# Substitutions in a minibinder against a TRM112-like protein

Target sequence: MRLLTHNTLQSPLTSSYPLKITCTALRHIPSTPLTTDEGPYDFVRNLLENGKIEWDGVTGAREDLKDKIEELAVGDLQLPSSQPSPDSPDYTSTLKTLHILLLEVHVLEGTLIDKENGRAFKIDNGIPNMILLEDEIER

Starting binder sequence: QDTKEWLRNEIRDMAEDFVEVLKNQPPKQLEKTIKKIRSIFSDLLPSLAKEKKFREQVKELLEEIDKLFFEILEKRRR

This is the structural model for those sequences.
């Protein structure tokens, strides 16, 4: 599961957001960053500036994965606590961090957890199974 | 290998990952999740098409992404 995907997901039971991540297997899969006449990391820059990134989703994911991220040896991937403005002196560095976190960090094995009720959805081979049980539908 | 072809393959790989995730969403949430994902791609790929060379390639990628999402909706309808 790419972290950009996690950013789009909410609990099917409660609509709770973000989902908490537990991780037993994390992978770094490099992705070529886009550079245009608008600047470096243009892909994630467009997502950020068009309001397509839920900031508490990506910061929450980074915090949930901090120990596994350290094991990847790709940097600490720290983000500001609030969404930066384009005028920030470290904006390009933040775009680089977003590129790695959102596009290159993959959860292969673990769970997504609804924080309101504790319901866990298994991630198996990079795919979260969010299909509801029969008793969850009838409730 | 052409850098543009590689970038196109990266966007397609992301779209295919989203398709696998959508196959494992409950029907009630499927349309909400598709809307978010389509919004990500619909805003992103037009900005990449600013260059004339990329315009045709980006158009093809948007059509492929739309086909994938449409096929999922057809399978999940009912």
């Amino acid at each position: 599961m790419r972290l950009l995907t996690h950013n789009t997901l909410q609990s099917p039971l409660t609509s709770s957001y973000p989902l908490k991540i537990t991780c037993t297997a994390l992978r770094h899969i490099p992705s070529t960053p886009l550079t245009t006449d608008e600047g470096p990391y243009d892909f994630v820059r467009n997502l950020l500036e068009n309001g397509k990134i839920e900031w508490d989703g990506v910061t929450g994911a980074r915090e949930d994965l901090k120990d596994k991220i350290e094991e990847l040896a790709v940097g600490d991937l720290q983000l500001p606590s609030s969404q930066p403005s384009p005028d920030s002196p470290d904006y390009t560095s933040t775009l680089k961090t977003l590129h790695i976190l959102l596009l290159e960090v993959h959860v292969l094995e673990g769970t997504l957890i609804d924080k309101e009720n504790g319901r866990a959805f298994k991630i198996d081979n990079g795919i979260p199974n969010m299909i509801l049980l029969e008793d969850e539908i009838e409730r | 290998q052409d850098t543009k072809e590689w970038l196109r393959n990266e966007i397609r790989d992301m779209a295919e990952d989203f398709v696998e995730v959508l196959k494992n969403q409950p029907p009630k949430q499927l349309e909400k999740t598709i809307k978010k994902i389509r919004s990500i791609f619909s805003d992103l790929l037009p900005s990449l098409a600013k260059e004339k060379k990329f315009r045709e390639q980006v158009k093809e990628l948007l059509e492929e992404i739309d086909k994938l999402f449409f096929e999922i909706l057809e399978k999940r309808r009912r």

The target is the multifunctional methyltransferase subunit TRM112-like protein from Triparma, possibly just one domain of it. The site includes helical residues Leu4, Thr5, Thr8, Phe43 and Leu47, along with Arg2, Lys52 and loops around Pro12, Ser31 to Glu38, and Ile127 to Leu132. The 78-residue binder meets it mainly with two helices.

All structures and binding changes here are computed predictions, not experimental observations. Each variant makes substitutions in the binder and is compared with the working design, the best one so far.

## Leucine 7 to glutamine, aspartate 43 to histidine

Problem: Leu7 rests against target Leu34, and Asp43 forms a salt bridge with target Lys52. What do these substitutions do?

Solution: The predicted effect is negative. Gln7 still meets Leu34, while His43 lies against target Asn50 and Lys52 without a salt bridge. The lost charge pair may be the cost.

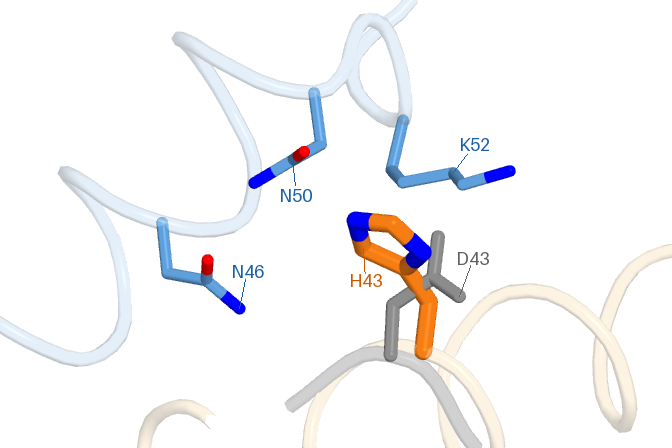
Aspartate 43 to histidine near target Asn46, Asn50 and Lys52, with the old side chain gray, the new one orange and target residues blue. In every panel, a dashed line is a polar contact in that particular model; the description keeps to bonds found in a majority of the models.

## Leucine 7 to isoleucine, aspartate 17 to asparagine

Problem: Leu7 touches target Leu34, and Asp17 pairs with target Arg2. How do these close relatives fare?

Solution: The predicted effect is neutral, and the working design stays. Ile7 has no lasting contact, and Asn17 only grazes target Arg2 and Ile127. Neither original interaction appears essential.

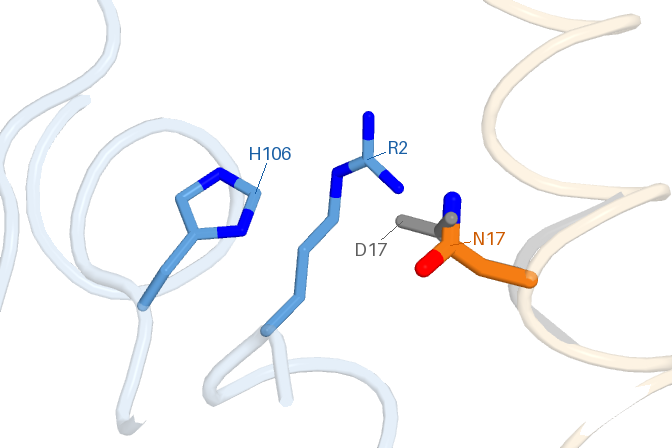
Aspartate 17 to asparagine, with target Arg2 and His106.

## Tryptophan 6 to tyrosine, methionine 14 to aspartate

Problem: Trp6 contacts target Thr32, and Met14 lies against target Arg2 and Phe43. What follows from replacing both?

Solution: The predicted effect is strongly negative, and the binder can no longer be placed reliably. Burying a carboxylate beside Phe43 could be costly, though this variant cannot separate the substitutions.

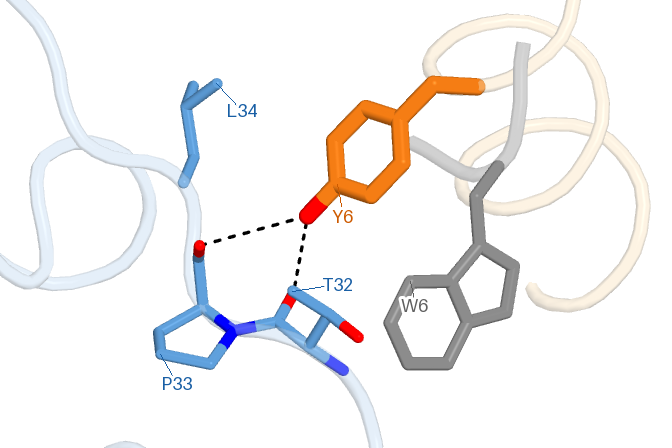
Tryptophan 6 to tyrosine, with target Thr32, Pro33 and Leu34.

## Aspartate 13 to leucine, lysine 23 to glutamate

Problem: Asp13 makes a salt bridge with target Arg2, and Lys23 brushes target Ile131. How does changing these charges play out?

Solution: This pair has a negative predicted effect. Leu13 hardly reaches Arg2, and Glu23 remains peripheral. Leucine's inability to pair with arginine is a plausible cause.

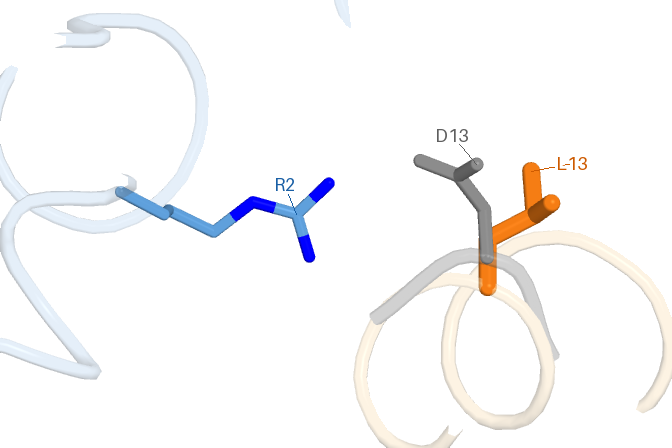
Aspartate 13 to leucine, with target Arg2.

## Aspartate 17 to tyrosine, leucine 44 to isoleucine

Problem: Asp17 pairs with target Arg2, and Leu44 leans on target Phe43. What do a ring and a reshaped branch bring?

Solution: The predicted effect is negative. Tyr17 hydrogen-bonds to the backbone of target Met1 and Gly126, and Ile44 spreads to target Asn46, Leu47, Asn50 and Lys52. However, binder Ser39 and Ile40 lose their contacts with Lys52 and Leu47, so the second helix may sit less well.

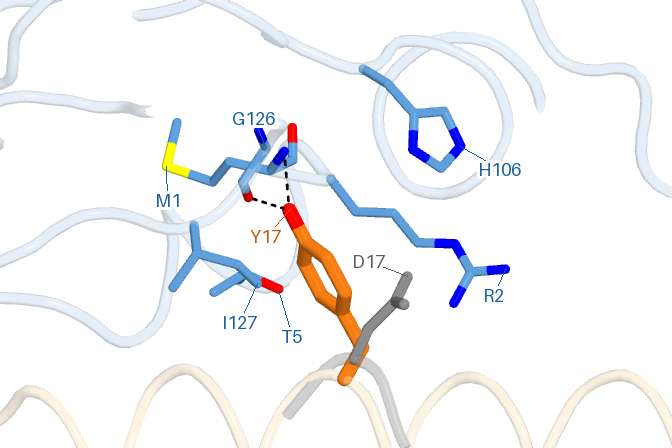
Aspartate 17 to tyrosine, with target Met1, Arg2, Thr5, His106, Gly126 and Ile127.

## Asparagine 24 to lysine, leucine 44 to phenylalanine

Problem: Asn24 touches target Ile127 and makes a backbone hydrogen bond with target Met130. Leu44 meets target Phe43. How do larger side chains fare?

Solution: The predicted effect is positive, and this becomes the working design. Lys24 adds contact with target Asn129 and a backbone bond with Ile131. Phe44 reaches target Leu34, Phe43 and Asn46, probably filling this largely hydrophobic patch better. Either may contribute, despite a lost salt bridge between binder Lys50 and target Glu38.

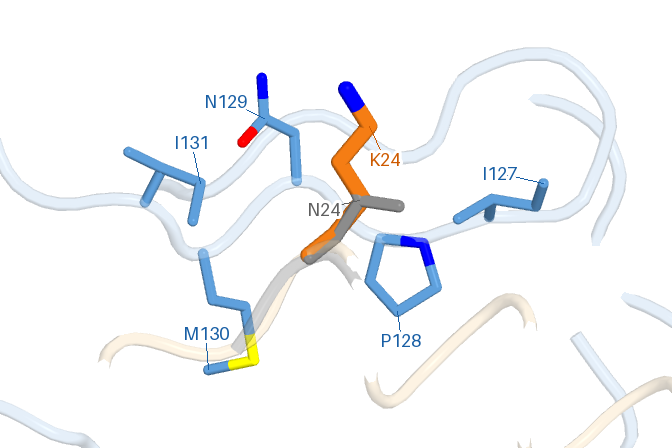
Asparagine 24 to lysine, with target Ile127 through Ile131.

## Phenylalanine 18 to valine, phenylalanine 44 to methionine

Problem: Phe18 sits on target Leu4 and Thr5, and Phe44 on target Leu34, Phe43 and Asn46. What happens without these rings?

Solution: Here the predicted effect is negative. Val18 scarcely reaches Thr5, and Met44 keeps only Phe43. Both probably leave hydrophobic surface uncovered.

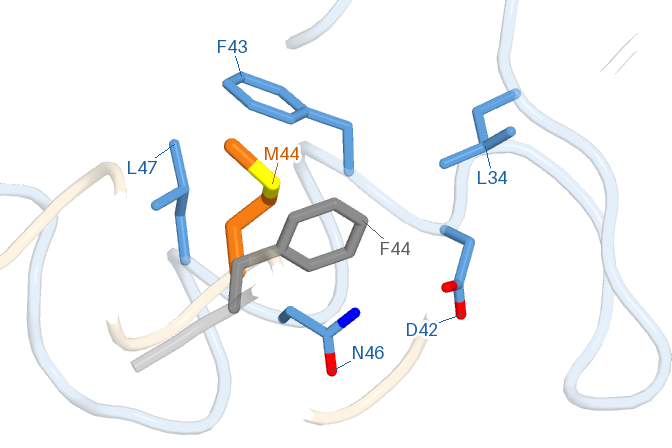
Phenylalanine 44 to methionine, with target Leu34, Asp42, Phe43, Asn46 and Leu47.

## Tryptophan 6 to tyrosine, glutamine 29 to methionine

Problem: Trp6 now lies along target Thr32, Pro33 and Leu34, and Gln29 touches target Pro12. What does this pairing do?

Solution: Its predicted effect is positive, making it the working design. Tyr6 keeps those loop contacts and adds target Phe43. Met29 meets target Gln10 and Pro12, and binder Lys28 also engages Pro12. Closer packing at either end could explain the gain. Since Tyr6 is tolerated here, aspartate 14 probably caused the earlier large loss.

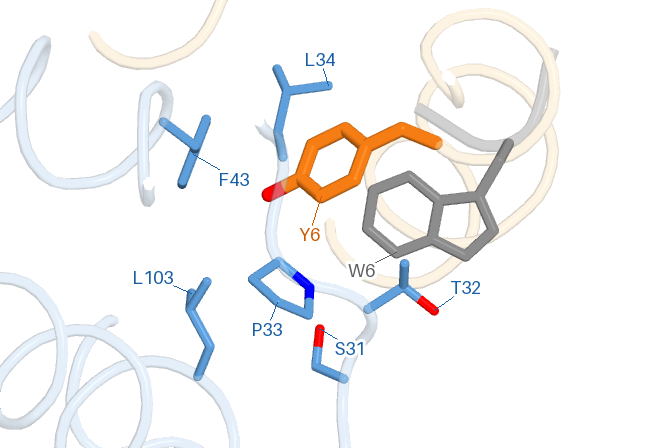
Tryptophan 6 to tyrosine, with target Ser31 through Leu34, Phe43 and Leu103.

## Leucine 7 to tyrosine, methionine 14 to isoleucine

Problem: Leu7 now has no lasting contact, while Met14 spans target Arg2, Phe43 and Leu103. How does this variant compare?

Solution: The predicted effect is negative. Tyr7 reaches target Leu34, but binder Tyr6 loses Pro33 and Leu34. Ile14 retains only Phe43, suggesting that it lacks methionine's reach.

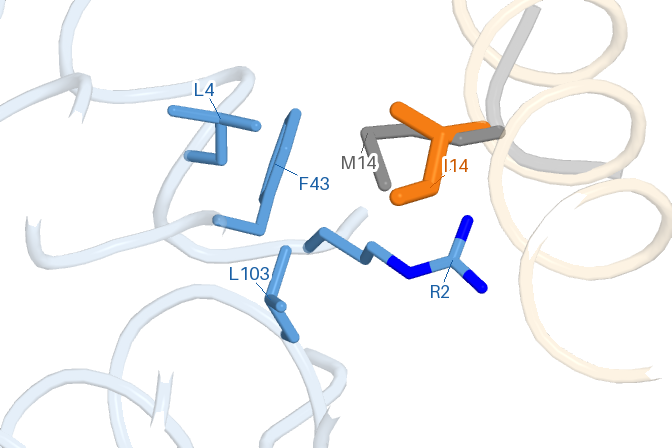
Methionine 14 to isoleucine, with target Arg2, Leu4, Phe43 and Leu103.

## Methionine 14 to alanine, phenylalanine 44 to methionine

Problem: Met14 touches target Arg2, Phe43 and Leu103, and Phe44 touches target Leu34, Phe43 and Asn46. What do smaller side chains do?

Solution: Together they have a negative predicted effect. Ala14 only skims Arg2 and Phe43, and Met44 misses Leu34. Packing around Phe43 probably loosens.

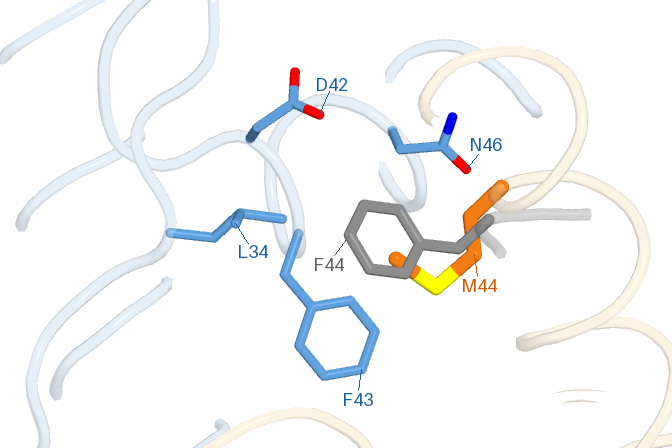
Phenylalanine 44 to methionine, with target Leu34, Asp42, Phe43 and Asn46.

## Isoleucine 11 to alanine, methionine 14 to leucine

Problem: Ile11 and Met14 both contact target Phe43, and Met14 also meets Arg2 and Leu103. What comes of these nonpolar replacements?

Solution: The predicted effect is negative. Ala11 loses Phe43, and Leu14 trades target Leu103 for Leu4. Being hydrophobic seems insufficient without the matching size and shape.

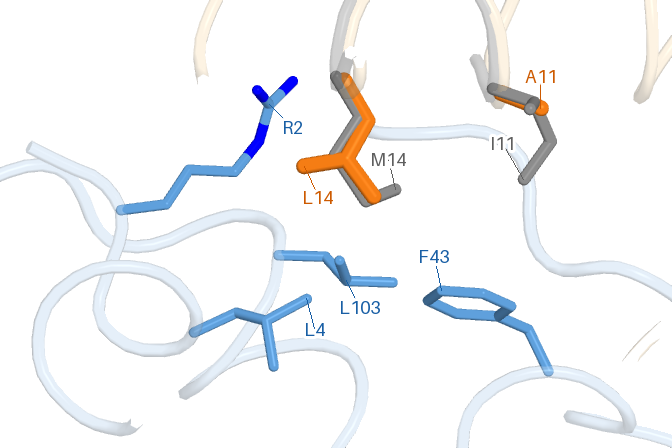
Methionine 14 to leucine and isoleucine 11 to alanine, with target Arg2, Leu4, Phe43 and Leu103.

## Glutamate 10 to aspartate, valine 21 to isoleucine

Problem: Glu10 hydrogen-bonds to target Ser31 and the Thr32 backbone. Val21 rests on target Thr5 and Pro128. What if one shortens and the other grows?

Solution: The result is a negative predicted effect. Ile21 adds target Ile127, but Asp10 keeps only the Ser31 bond. Aspartate may be too short to hold this loop.

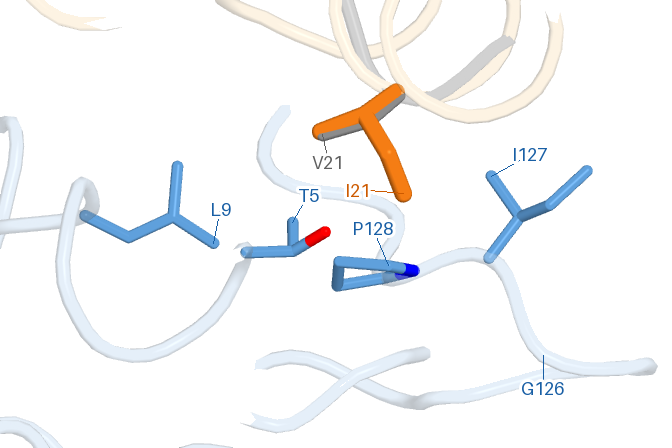
Valine 21 to isoleucine, with target Thr5, Leu9 and Gly126 through Pro128.

## Methionine 29 to glutamine, glutamate 51 to leucine

Problem: Met29 contacts target Gln10 and Pro12, while Glu51 sits near the like charge of target Asp37. How does this combination fare?

Solution: The predicted effect is negative. Leu51 removes the like-charge pairing and touches target Thr36, but Gln29 loses Gln10. Binder Tyr6, Glu10 and Ile11 also shed contacts, and these losses may outweigh any relief.

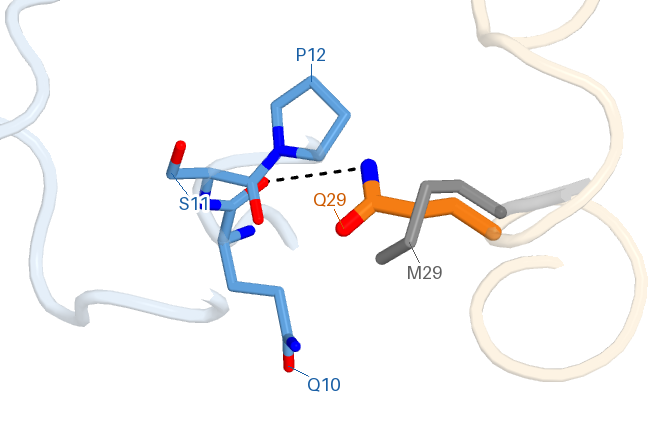
Methionine 29 to glutamine, with target Gln10, Ser11 and Pro12.

## Isoleucine 11 to leucine, threonine 33 to alanine

Problem: Ile11 rests on target Phe43, and Thr33 brushes target Thr8 and Leu9. What do these substitutions change?

Solution: The predicted effect is strongly negative. Neither new residue holds a contact, and binder Ile40 also loses Phe43. Disturbed packing around that ring is a likely factor, though the contacts do not fully explain so large a loss.

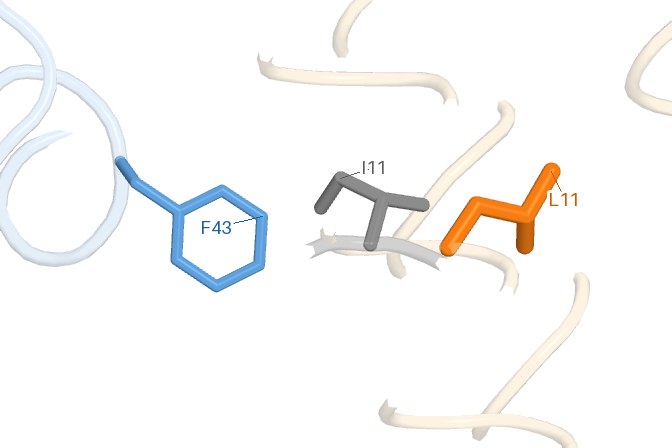
Isoleucine 11 to leucine, with target Phe43.

## Lysine 28 to tryptophan, glutamate 51 to isoleucine

Problem: Lys28 lies against target Pro12 and hydrogen-bonds to its backbone. Glu51 is near target Asp37. What do hydrophobic replacements do?

Solution: Their predicted effect is negative. Trp28 keeps the bond but packs against target Leu132 instead, which binder Pro26 loses. Ile51 makes no lasting contact. The ring may simply displace existing packing.

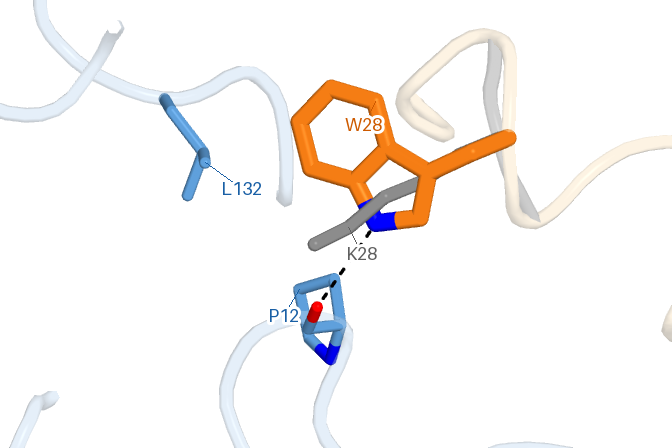
Lysine 28 to tryptophan, with target Pro12 and Leu132.

## Phenylalanine 18 to valine, isoleucine 37 to threonine

Problem: Phe18 covers target Leu4 and Thr5, and Ile37 meets target Thr8. What happens when both shrink?

Solution: A strongly negative effect is predicted. Val18 hardly touches Thr5, although Thr37 still meets Thr8. Removing neighboring nonpolar bulk may weaken both the interface and the binder's core.

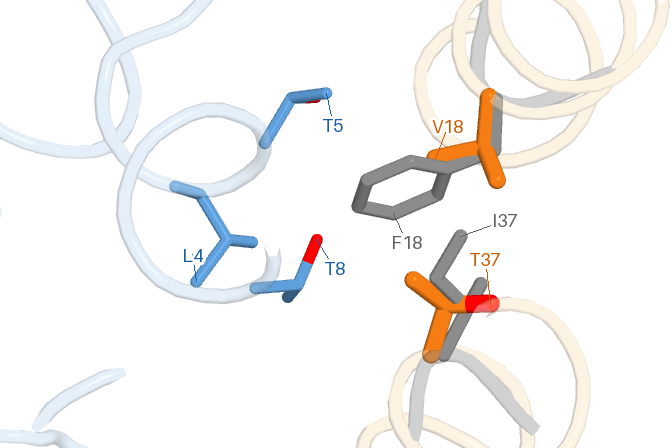
Phenylalanine 18 to valine and isoleucine 37 to threonine, with target Leu4, Thr5 and Thr8.

## Glutamate 10 to lysine, isoleucine 37 to threonine

Problem: Glu10 bonds to target Ser31 and Thr32, and Ile37 touches target Thr8. How does this pair compare?

Solution: The predicted effect is negative. Both new residues only graze those partners. Lysine cannot accept hydrogen bonds as glutamate does, which may contribute.

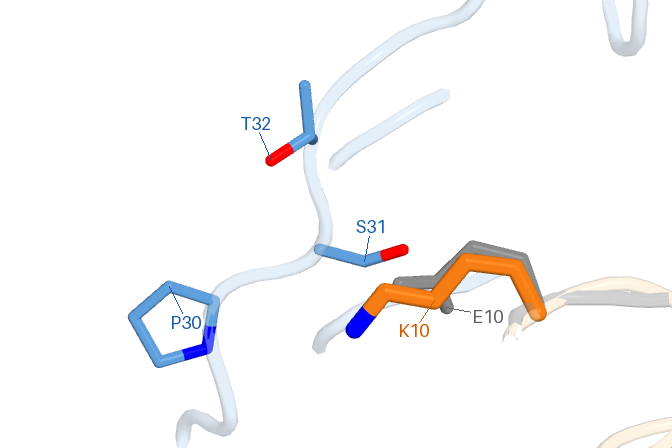
Glutamate 10 to lysine, with target Pro30, Ser31 and Thr32.

## Glutamine 1 to arginine, phenylalanine 44 to leucine

Problem: Gln1 has no lasting contact, and Phe44 meets target Leu34, Phe43 and Asn46. What do these substitutions bring?

Solution: The predicted effect is negative. Arg1 stays off the target, Leu44 keeps only Phe43, and binder Ile11 and Ile40 lose that ring. New hydrogen bonds elsewhere do not compensate. Losing the aromatic side chain is the likelier cause.

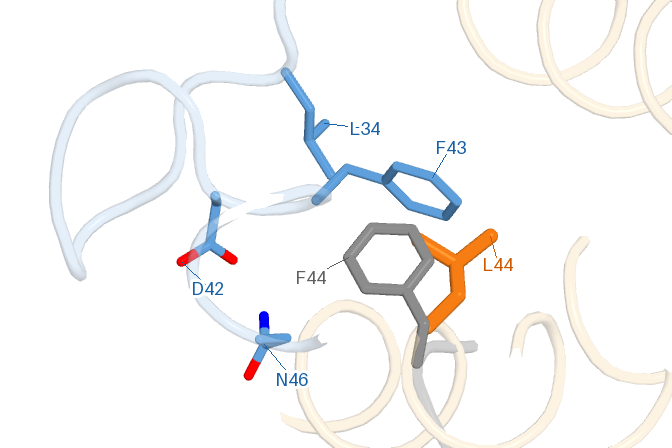
Phenylalanine 44 to leucine, with target Leu34, Asp42, Phe43 and Asn46.

## The final design

The best design carries tryptophan 6 to tyrosine, asparagine 24 to lysine, glutamine 29 to methionine and leucine 44 to phenylalanine. Its predicted effect relative to the start is positive, and its interface is modelled with confidence.

Final binder sequence: QDTKEYLRNEIRDMAEDFVEVLKKQPPKMLEKTIKKIRSIFSDFLPSLAKEKKFREQVKELLEEIDKLFFEILEKRRR

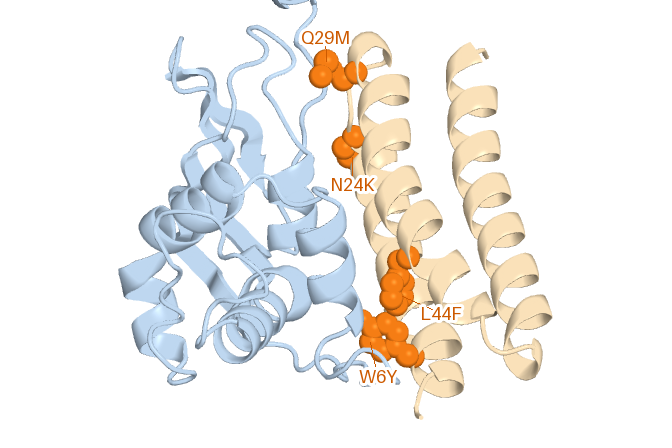
The final complex, with the target pale blue, the binder pale orange and side chains that differ from the start as orange spheres.

## What this target wants from a binder

The predictions favor close hydrophobic packing around target Phe43, supplied by binder Tyr6, Ile11, Met14, Ile40 and Phe44. They prefer an aromatic ring at 44, a long flexible chain at 14 and isoleucine at 11. Binder Phe18 and Ile37 provide nonpolar bulk against target Leu4, Thr5 and Thr8.

Around the edges, they favor Glu10 for hydrogen bonds to target Ser31 and Thr32, Lys24 along the Ile127 loop, and Lys28 and Met29 beside target Pro12. Binder Asp43, paired with target Lys52, and Asp13 seem worth keeping, while position 17 tolerates asparagine.

The predictions disfavor a charge at 14, smaller side chains at 11, 18, 37 or 44, and new contacts that displace existing ones. Hydrophobic replacements for Glu51 bring no predicted gain in the pairs tried. Because every variant changes two residues, these single-position preferences remain inferences.